Substitutions in a minibinder against a plant RNase H domain

We start with an 82-residue helical minibinder that rests helices 2 and 4 against its target, an RNase H type-1 domain-containing protein from flowering plants. Every structure and every effect on binding here is computed by a model that predicts and scores interfaces, and none is measured.

The target sequence is: MSKKVILEYDGASKGNPGRSGAGGVLKSESGAEIARFREGLGHGTNNAAEYAALNRGMKTALDMGYDQIHVRGDSQLVHNQVQGHWKTRNENMSRYCSEAQQLGSQFKSFDMEHVPRGYNTAADSEANKAVNLPPGHVETEGGPYGYGGRY

The starting binder is: MSLAEEFVRGVDPLEELFRVLKLIDVELDKGPDGGNFTADDLRELIVWMSEQIAKFPDYADMLEGYRDDLRRALVAREAADQ

Structure prediction before any mutation:
Amino acid sequence: MSKKVILEYDGASKGNPGRSGAGGVLKSESGAEIARFREGLGHGTNNAAEYAALNRGMKTALDMGYDQIHVRGDSQLVHNQVQGHWKTRNENMSRYCSEAQQLGSQFKSFDMEHVPRGYNTAADSEANKAVNLPPGHVETEGGPYGYGGRY
Amino acid sequence: MSLAEEFVRGVDPLEELFRVLKLIDVELDKGPDGGNFTADDLRELIVWMSEQIAKFPDYADMLEGYRDDLRRALVAREAADQ
């Protein structure tokens, strides 16, 4: 009954602040792509976009029935704030961080890994596509049964 | 620290930043007027924080929050020193 997923997330912005988007990829433990998502955010900071991508990815995983998640992202700020190592000191970041922690608590198993920028390219691609989506517009490809054969 | 060359990278500008932020956290948690910080301490920290915001743009959202908290503490400290 337990289902584990790997989330790779990223945010992108044209300027900081600027036109921004959130994106990510959900993968099986074998590395097979299950789904990808992108969300237009409108005007915002890159850090807000990173958080939006994390939170959208976890919501997507929960909606697909996963109860275990391993998260990868290239933002040290998000990683350390969600893990409780760093304070947010910013009302907007506090709201995002609290949401991330609340979503993470819904998984029976939750962990995060910070990865170097070059190791997150699929999520980066989705985030850049999302920059051109209208604010609040979400696109998801794939689903609970995955796409089989997708790369 | 005399271990391998870049092992001392743990004493880098970012590590130094967070050491100071933890000290600020301790004093700000003591009360709205900045704990043991004097008004002069708070003014100096606000200037220093502005320099860090410029130096570390990836952390600006958080660092600007620290500067705002320090500014609020300075106002409170100056009122208390009446």

On helix 2, F18 lies against the target's W86, while D25 and D29 form salt bridges to its R89 and K87, respectively. On helix 4, the backbone of D58 hydrogen-bonds to target N47, and D61 sits among target T45, N47, N90 and M93. The binder's Y59 covers target L77 and W86, its M62 touches L77, and its Y66 and D69 meet R89. Each trial alters the best design so far, which I call the reference, and is compared with it.

We begin with D61Q, which is predicted to bind far worse. The aspartate hydrogen-bonds to the target's T45 and N47, makes a backbone hydrogen bond with N90 and touches M93. With glutamine, the model cannot place the binder reliably. An amide can still form hydrogen bonds, so the missing charge or the added length may be responsible.

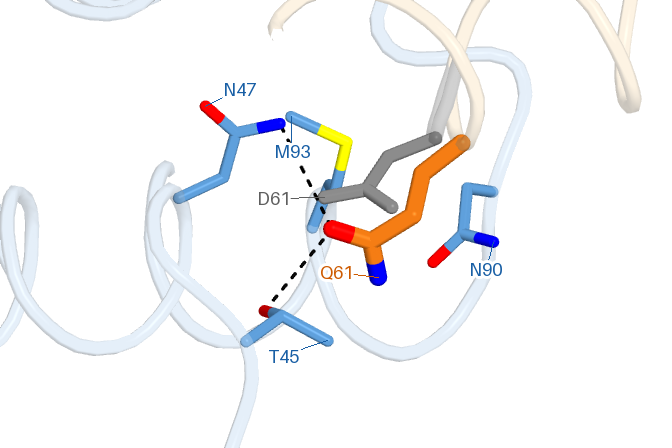
D61Q beside target T45, N47, N90 and M93, with the old side chain gray, the new one orange and target residues blue. Only one of the repeated predictions is pictured each time, with dashes for its possible hydrogen bonds; the description keeps to bonds found in a majority of the models.

Trial 2, G65N, is a much poorer predicted binder. This helix 4 glycine only grazes the target's R89, and the asparagine variant has no dependable placement. Perhaps the helix lies too close to the target here to admit that side chain.

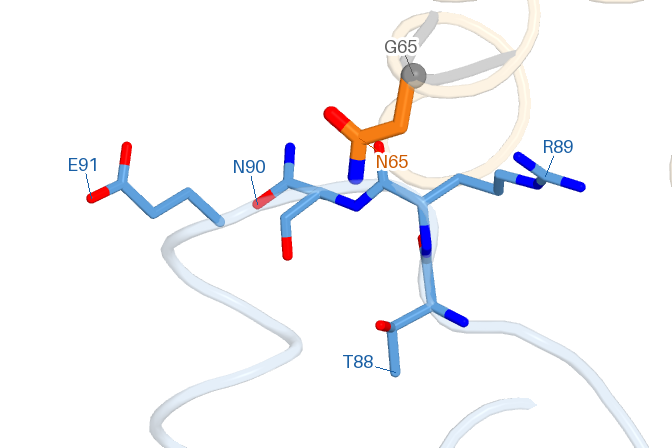
G65N laid onto the reference pose, with target T88, R89, N90 and E91.

Trial 3, D61L, scores below the reference. Leucine keeps the contact with target M93 but loses the hydrogen bonds to T45, N47 and N90. Hydrophobic contact alone seems a poor substitute, although the contacts do not explain why leucine suffers less than glutamine.

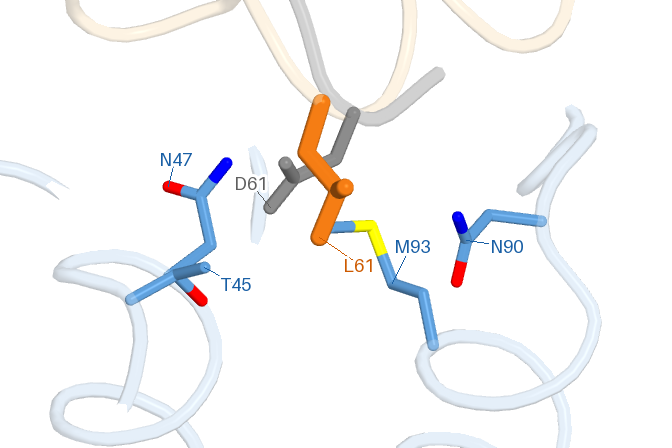
D61L with target T45, N47, N90 and M93.

Trial 4 combines K22L and Y59W, and the modelled interface deteriorates sharply. In the reference, K22 on helix 2 just brushes target H85, and Y59 lies across L77 and W86. The variant's position is uncertain. Tryptophan could be too large, or the lysine could be missed; we cannot separate the two.

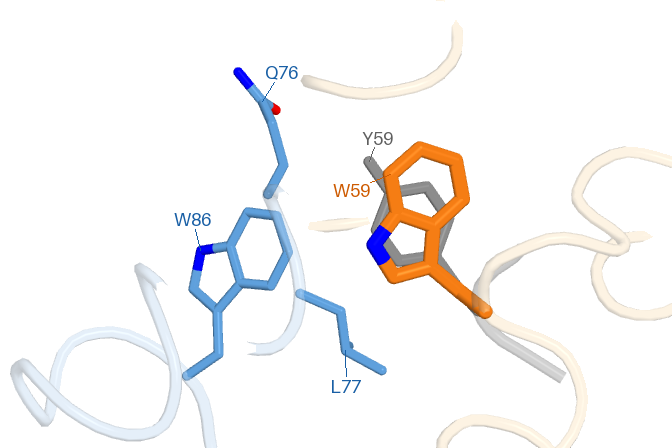
Y59W laid onto the reference pose, with target Q76, L77 and W86.

With D61E, in trial 5, the modelled interface improves. Glutamate keeps the hydrogen bonds to target T45 and N47 and the contact with M93, gives up the backbone bond with N90, and now also rests against T45. Since the similarly sized glutamine fares badly, I infer that this site favors a carboxylate, with the extra methylene adding some packing. E61 is carried forward.

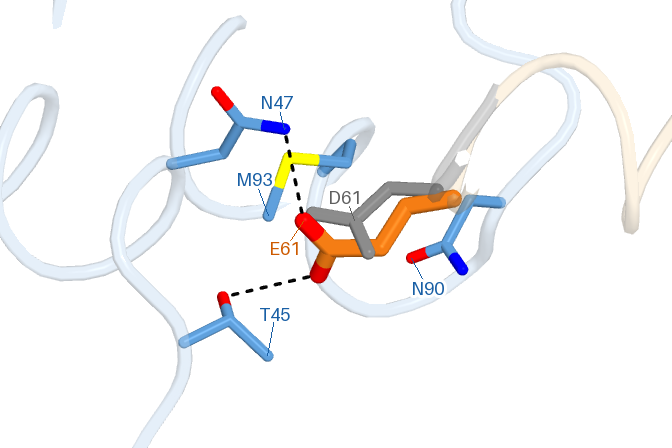
D61E with target T45, N47, N90 and M93.

Trial 6 pairs L14E with D69E and gives a better predicted binder. On helix 2, position 14 trades a glancing contact with target Q76 for one with W86. On helix 4, E69 retains the salt bridge to target R89 and also lies against that arginine, while the binder's E61 gains contact with N47 and N90. Longer reach at 69 may help, but neither substitution is tested alone. Both enter the reference.

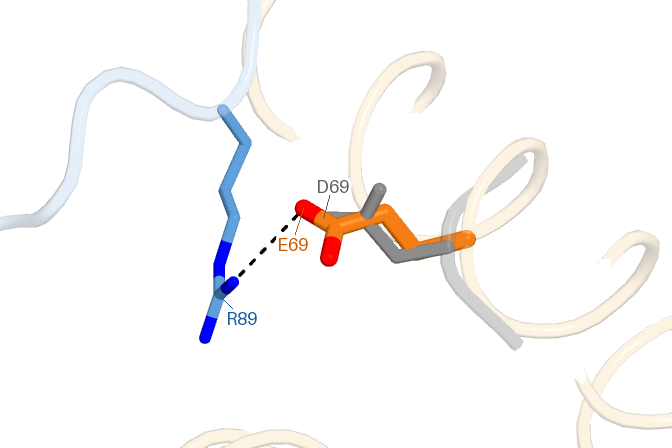
D69E with target R89.

Y66E, trial 7, is predicted to be very harmful. The tyrosine on helix 4 lies against target R89, and without it the model finds no convincing arrangement. An acid might seem a natural partner for arginine, but R89 already has acidic partners, and a ring offers a broad surface that glutamate lacks.

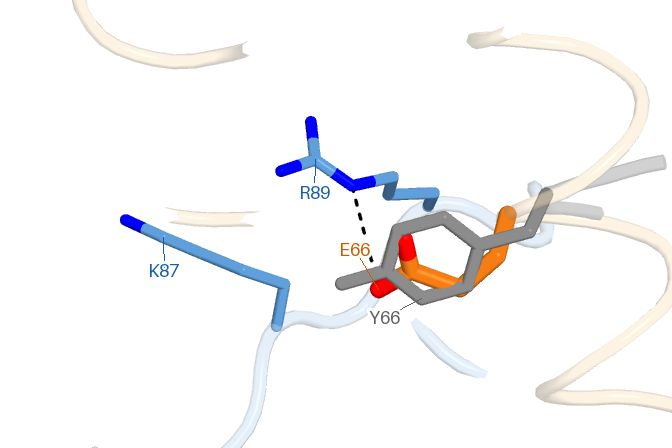
Y66E laid onto the reference pose, with target K87 and R89.

In trial 8, M62Y scores far below the reference. The methionine now nestles against both L77 and W86 of the target, whereas the tyrosine variant cannot be docked with confidence. A rigid ring probably fits badly where a flexible chain can adapt.

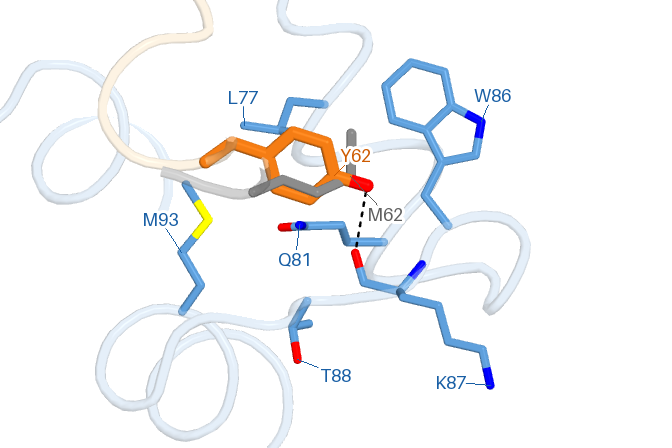
M62Y laid onto the reference pose, with target L77, Q81, W86, K87, T88 and M93.

Trial 9 is D29S, and it is predicted to bind much worse. In this reference D29 has only a marginal contact with target R89. With serine the binder shifts, S29 meets target P116, and the binder's M62 loses L77. So faint a contact hardly explains the result, though the negative charge may help orient helix 2 toward the target's basic loop.

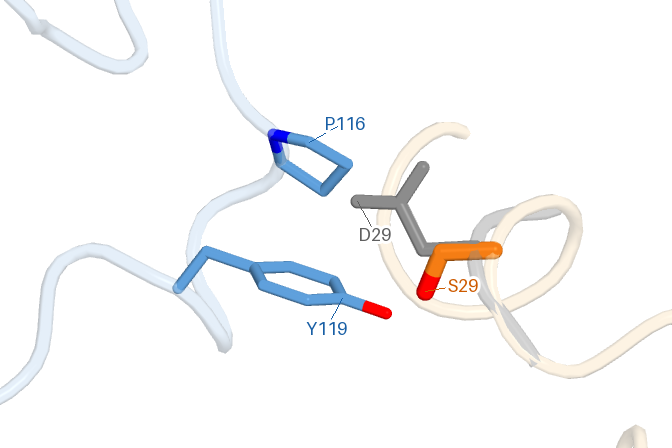
D29S with target P116 and Y119, the old binder laid onto the new pose.

F18L, in trial 10, is predicted to be helpful. Leucine lies against target W86 just as phenylalanine does, so an aromatic ring appears unnecessary here. Meanwhile the binder's E61 loses its packing against N47 and N90, and its M62 loses L77, so the contacts do not account for the gain. L18 joins the reference.

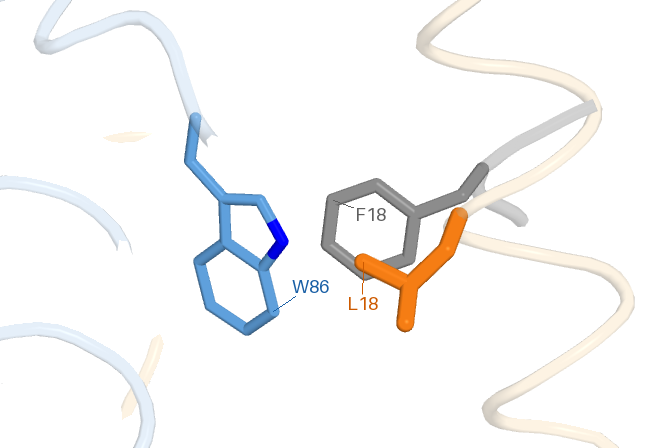
F18L with target W86.

Trial 11 makes Y59R and E61L together, yielding a far poorer predicted binder. They remove the ring over target L77 and W86 and the hydrogen bonds to T45 and N47, and no reliable complex emerges. Leucine at 61 was already unfavorable in trial 3, and arginine seems ill suited to a hydrophobic patch, but their shares are unknown.

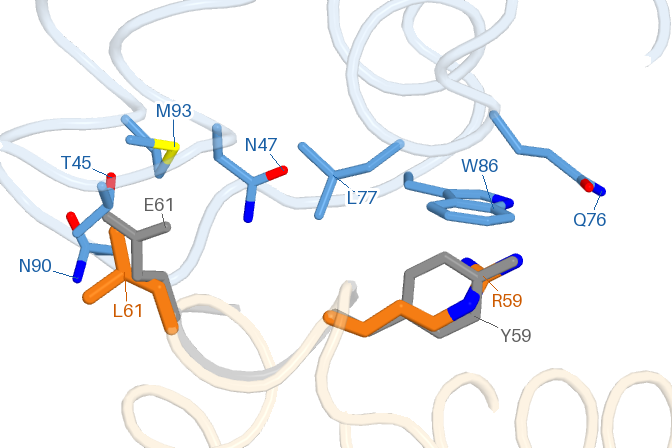
E61L and Y59R laid onto the reference pose, with target T45, N47, Q76, L77, W86, N90 and M93.

With Y66K, in trial 12, the modelled interface deteriorates badly. The ring against target R89 is gone, and the binder's placement becomes uncertain. Lysine may repel the arginine, but glutamate does badly here too, so loss of the ring is the simpler explanation.

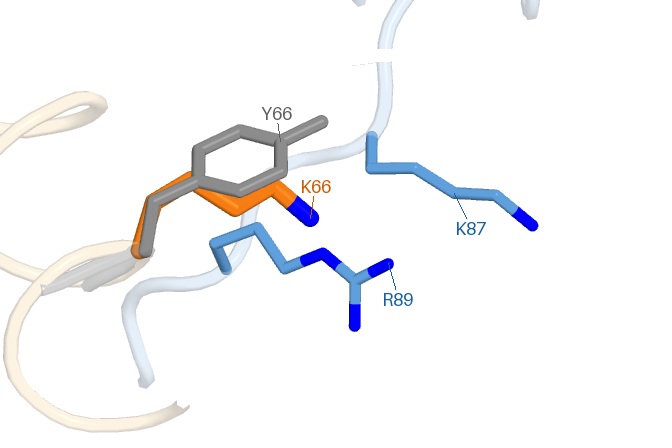
Y66K laid onto the reference pose, with target K87 and R89.

Trial 13, L28A, scores well below the reference. This helix 2 leucine presses against target R89, which alanine scarcely reaches. The salt bridge that the binder's D29 now makes with R89 also disappears, suggesting that leucine holds the arginine in position for it.

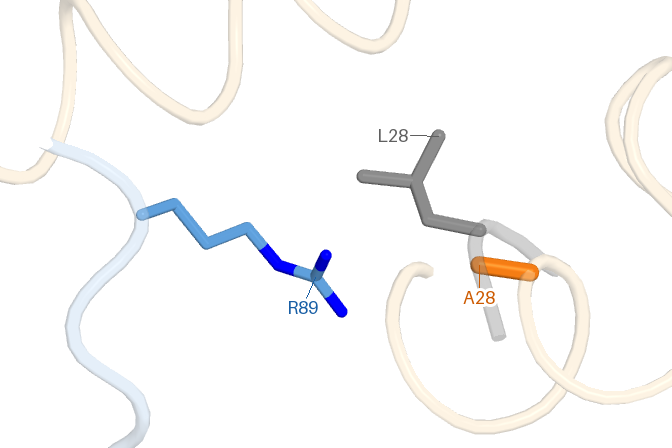
L28A with target R89.

E5D, trial 14, is predicted to be harmless, scoring about level with the reference. Neither acid at this helix 1 position makes a lasting contact with the target, which fits the lack of effect. We keep E5.

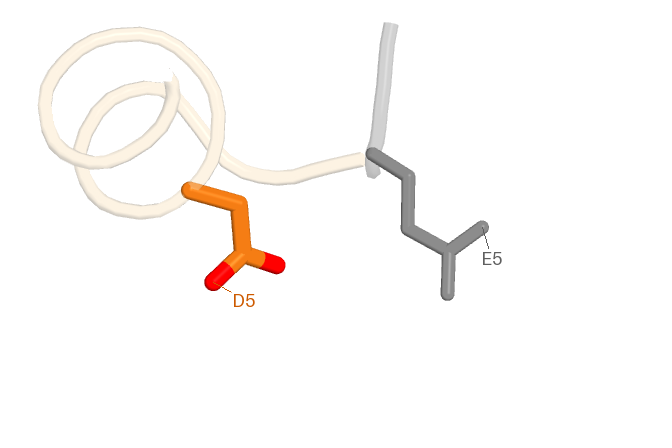
E5D with the old binder laid onto the new pose and no target residue near enough to draw.

In trial 15, E61P is predicted to bind far worse. Proline cannot reproduce glutamate's side-chain hydrogen bonds to target T45 and N47, and it may also distort helix 4. The model no longer settles on a binding position.

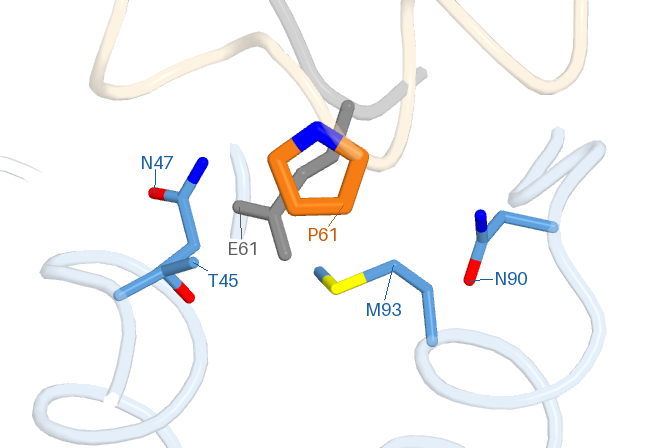
E61P laid onto the reference pose, with target T45, N47, N90 and M93.

Trial 16, L28E, is predicted to be strongly harmful. Leucine's contact with target R89 gives way to a complex the model cannot define with confidence. Taken with alanine, this suggests that the position needs hydrophobic bulk, which a charge does not replace.

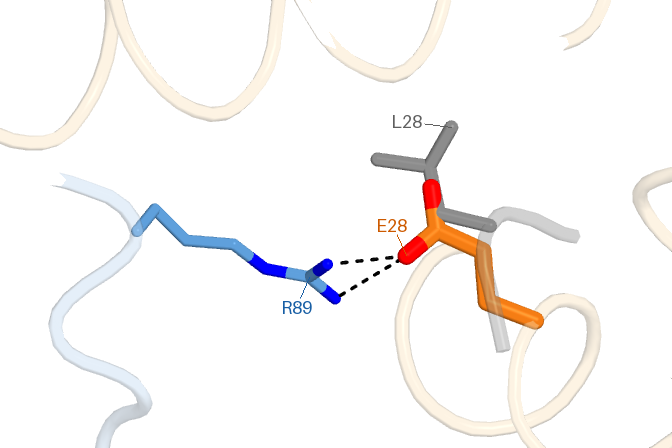
L28E laid onto the reference pose, with target R89.

The best design overall is the one from trial 10, carrying L14E, F18L, D61E and D69E. It is a far better predicted binder than the start, and its interface is modelled with confidence. In that model, the binder's E14 hydrogen-bonds to target Q76, and its K22 to the backbone of target H85.

Its sequence is: MSLAEEFVRGVDPEEELLRVLKLIDVELDKGPDGGNFTADDLRELIVWMSEQIAKFPDYAEMLEGYRDELRRALVAREAADQ

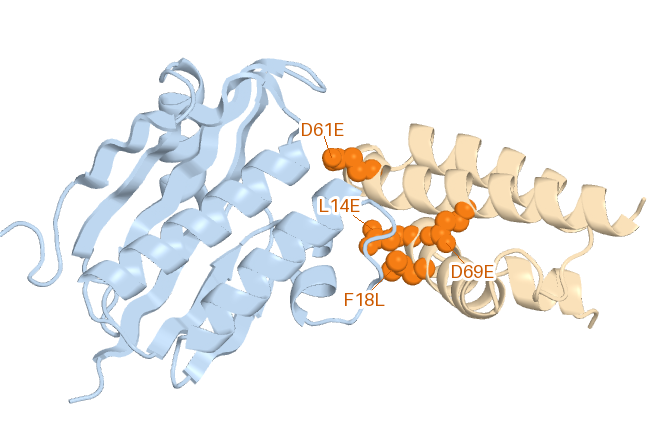
The final complex, target pale blue and binder pale orange, with side chains that differ from the start as orange spheres.

So what does this target want? At its T45 and N47, the predictions favor a carboxylate from binder position 61, preferably glutamate, which also touches M93. Over its L77 and W86, they favor a hydrophobic surface made by the binder's L18, Y59 and M62, with leucine preferred to phenylalanine at 18. Around its K87 and R89, they favor acids at binder positions 25, 29 and 69, together with L28 and the ring of Y66 lying against the arginine.

The predictions argue against glutamine, leucine or proline at binder position 61, tyrosine at 62, asparagine in place of G65, serine at 29, a small or acidic residue at 28, and either charge at 66. Above all, they favor giving the target's R89 nonpolar surfaces to rest on as well as charges to pair with.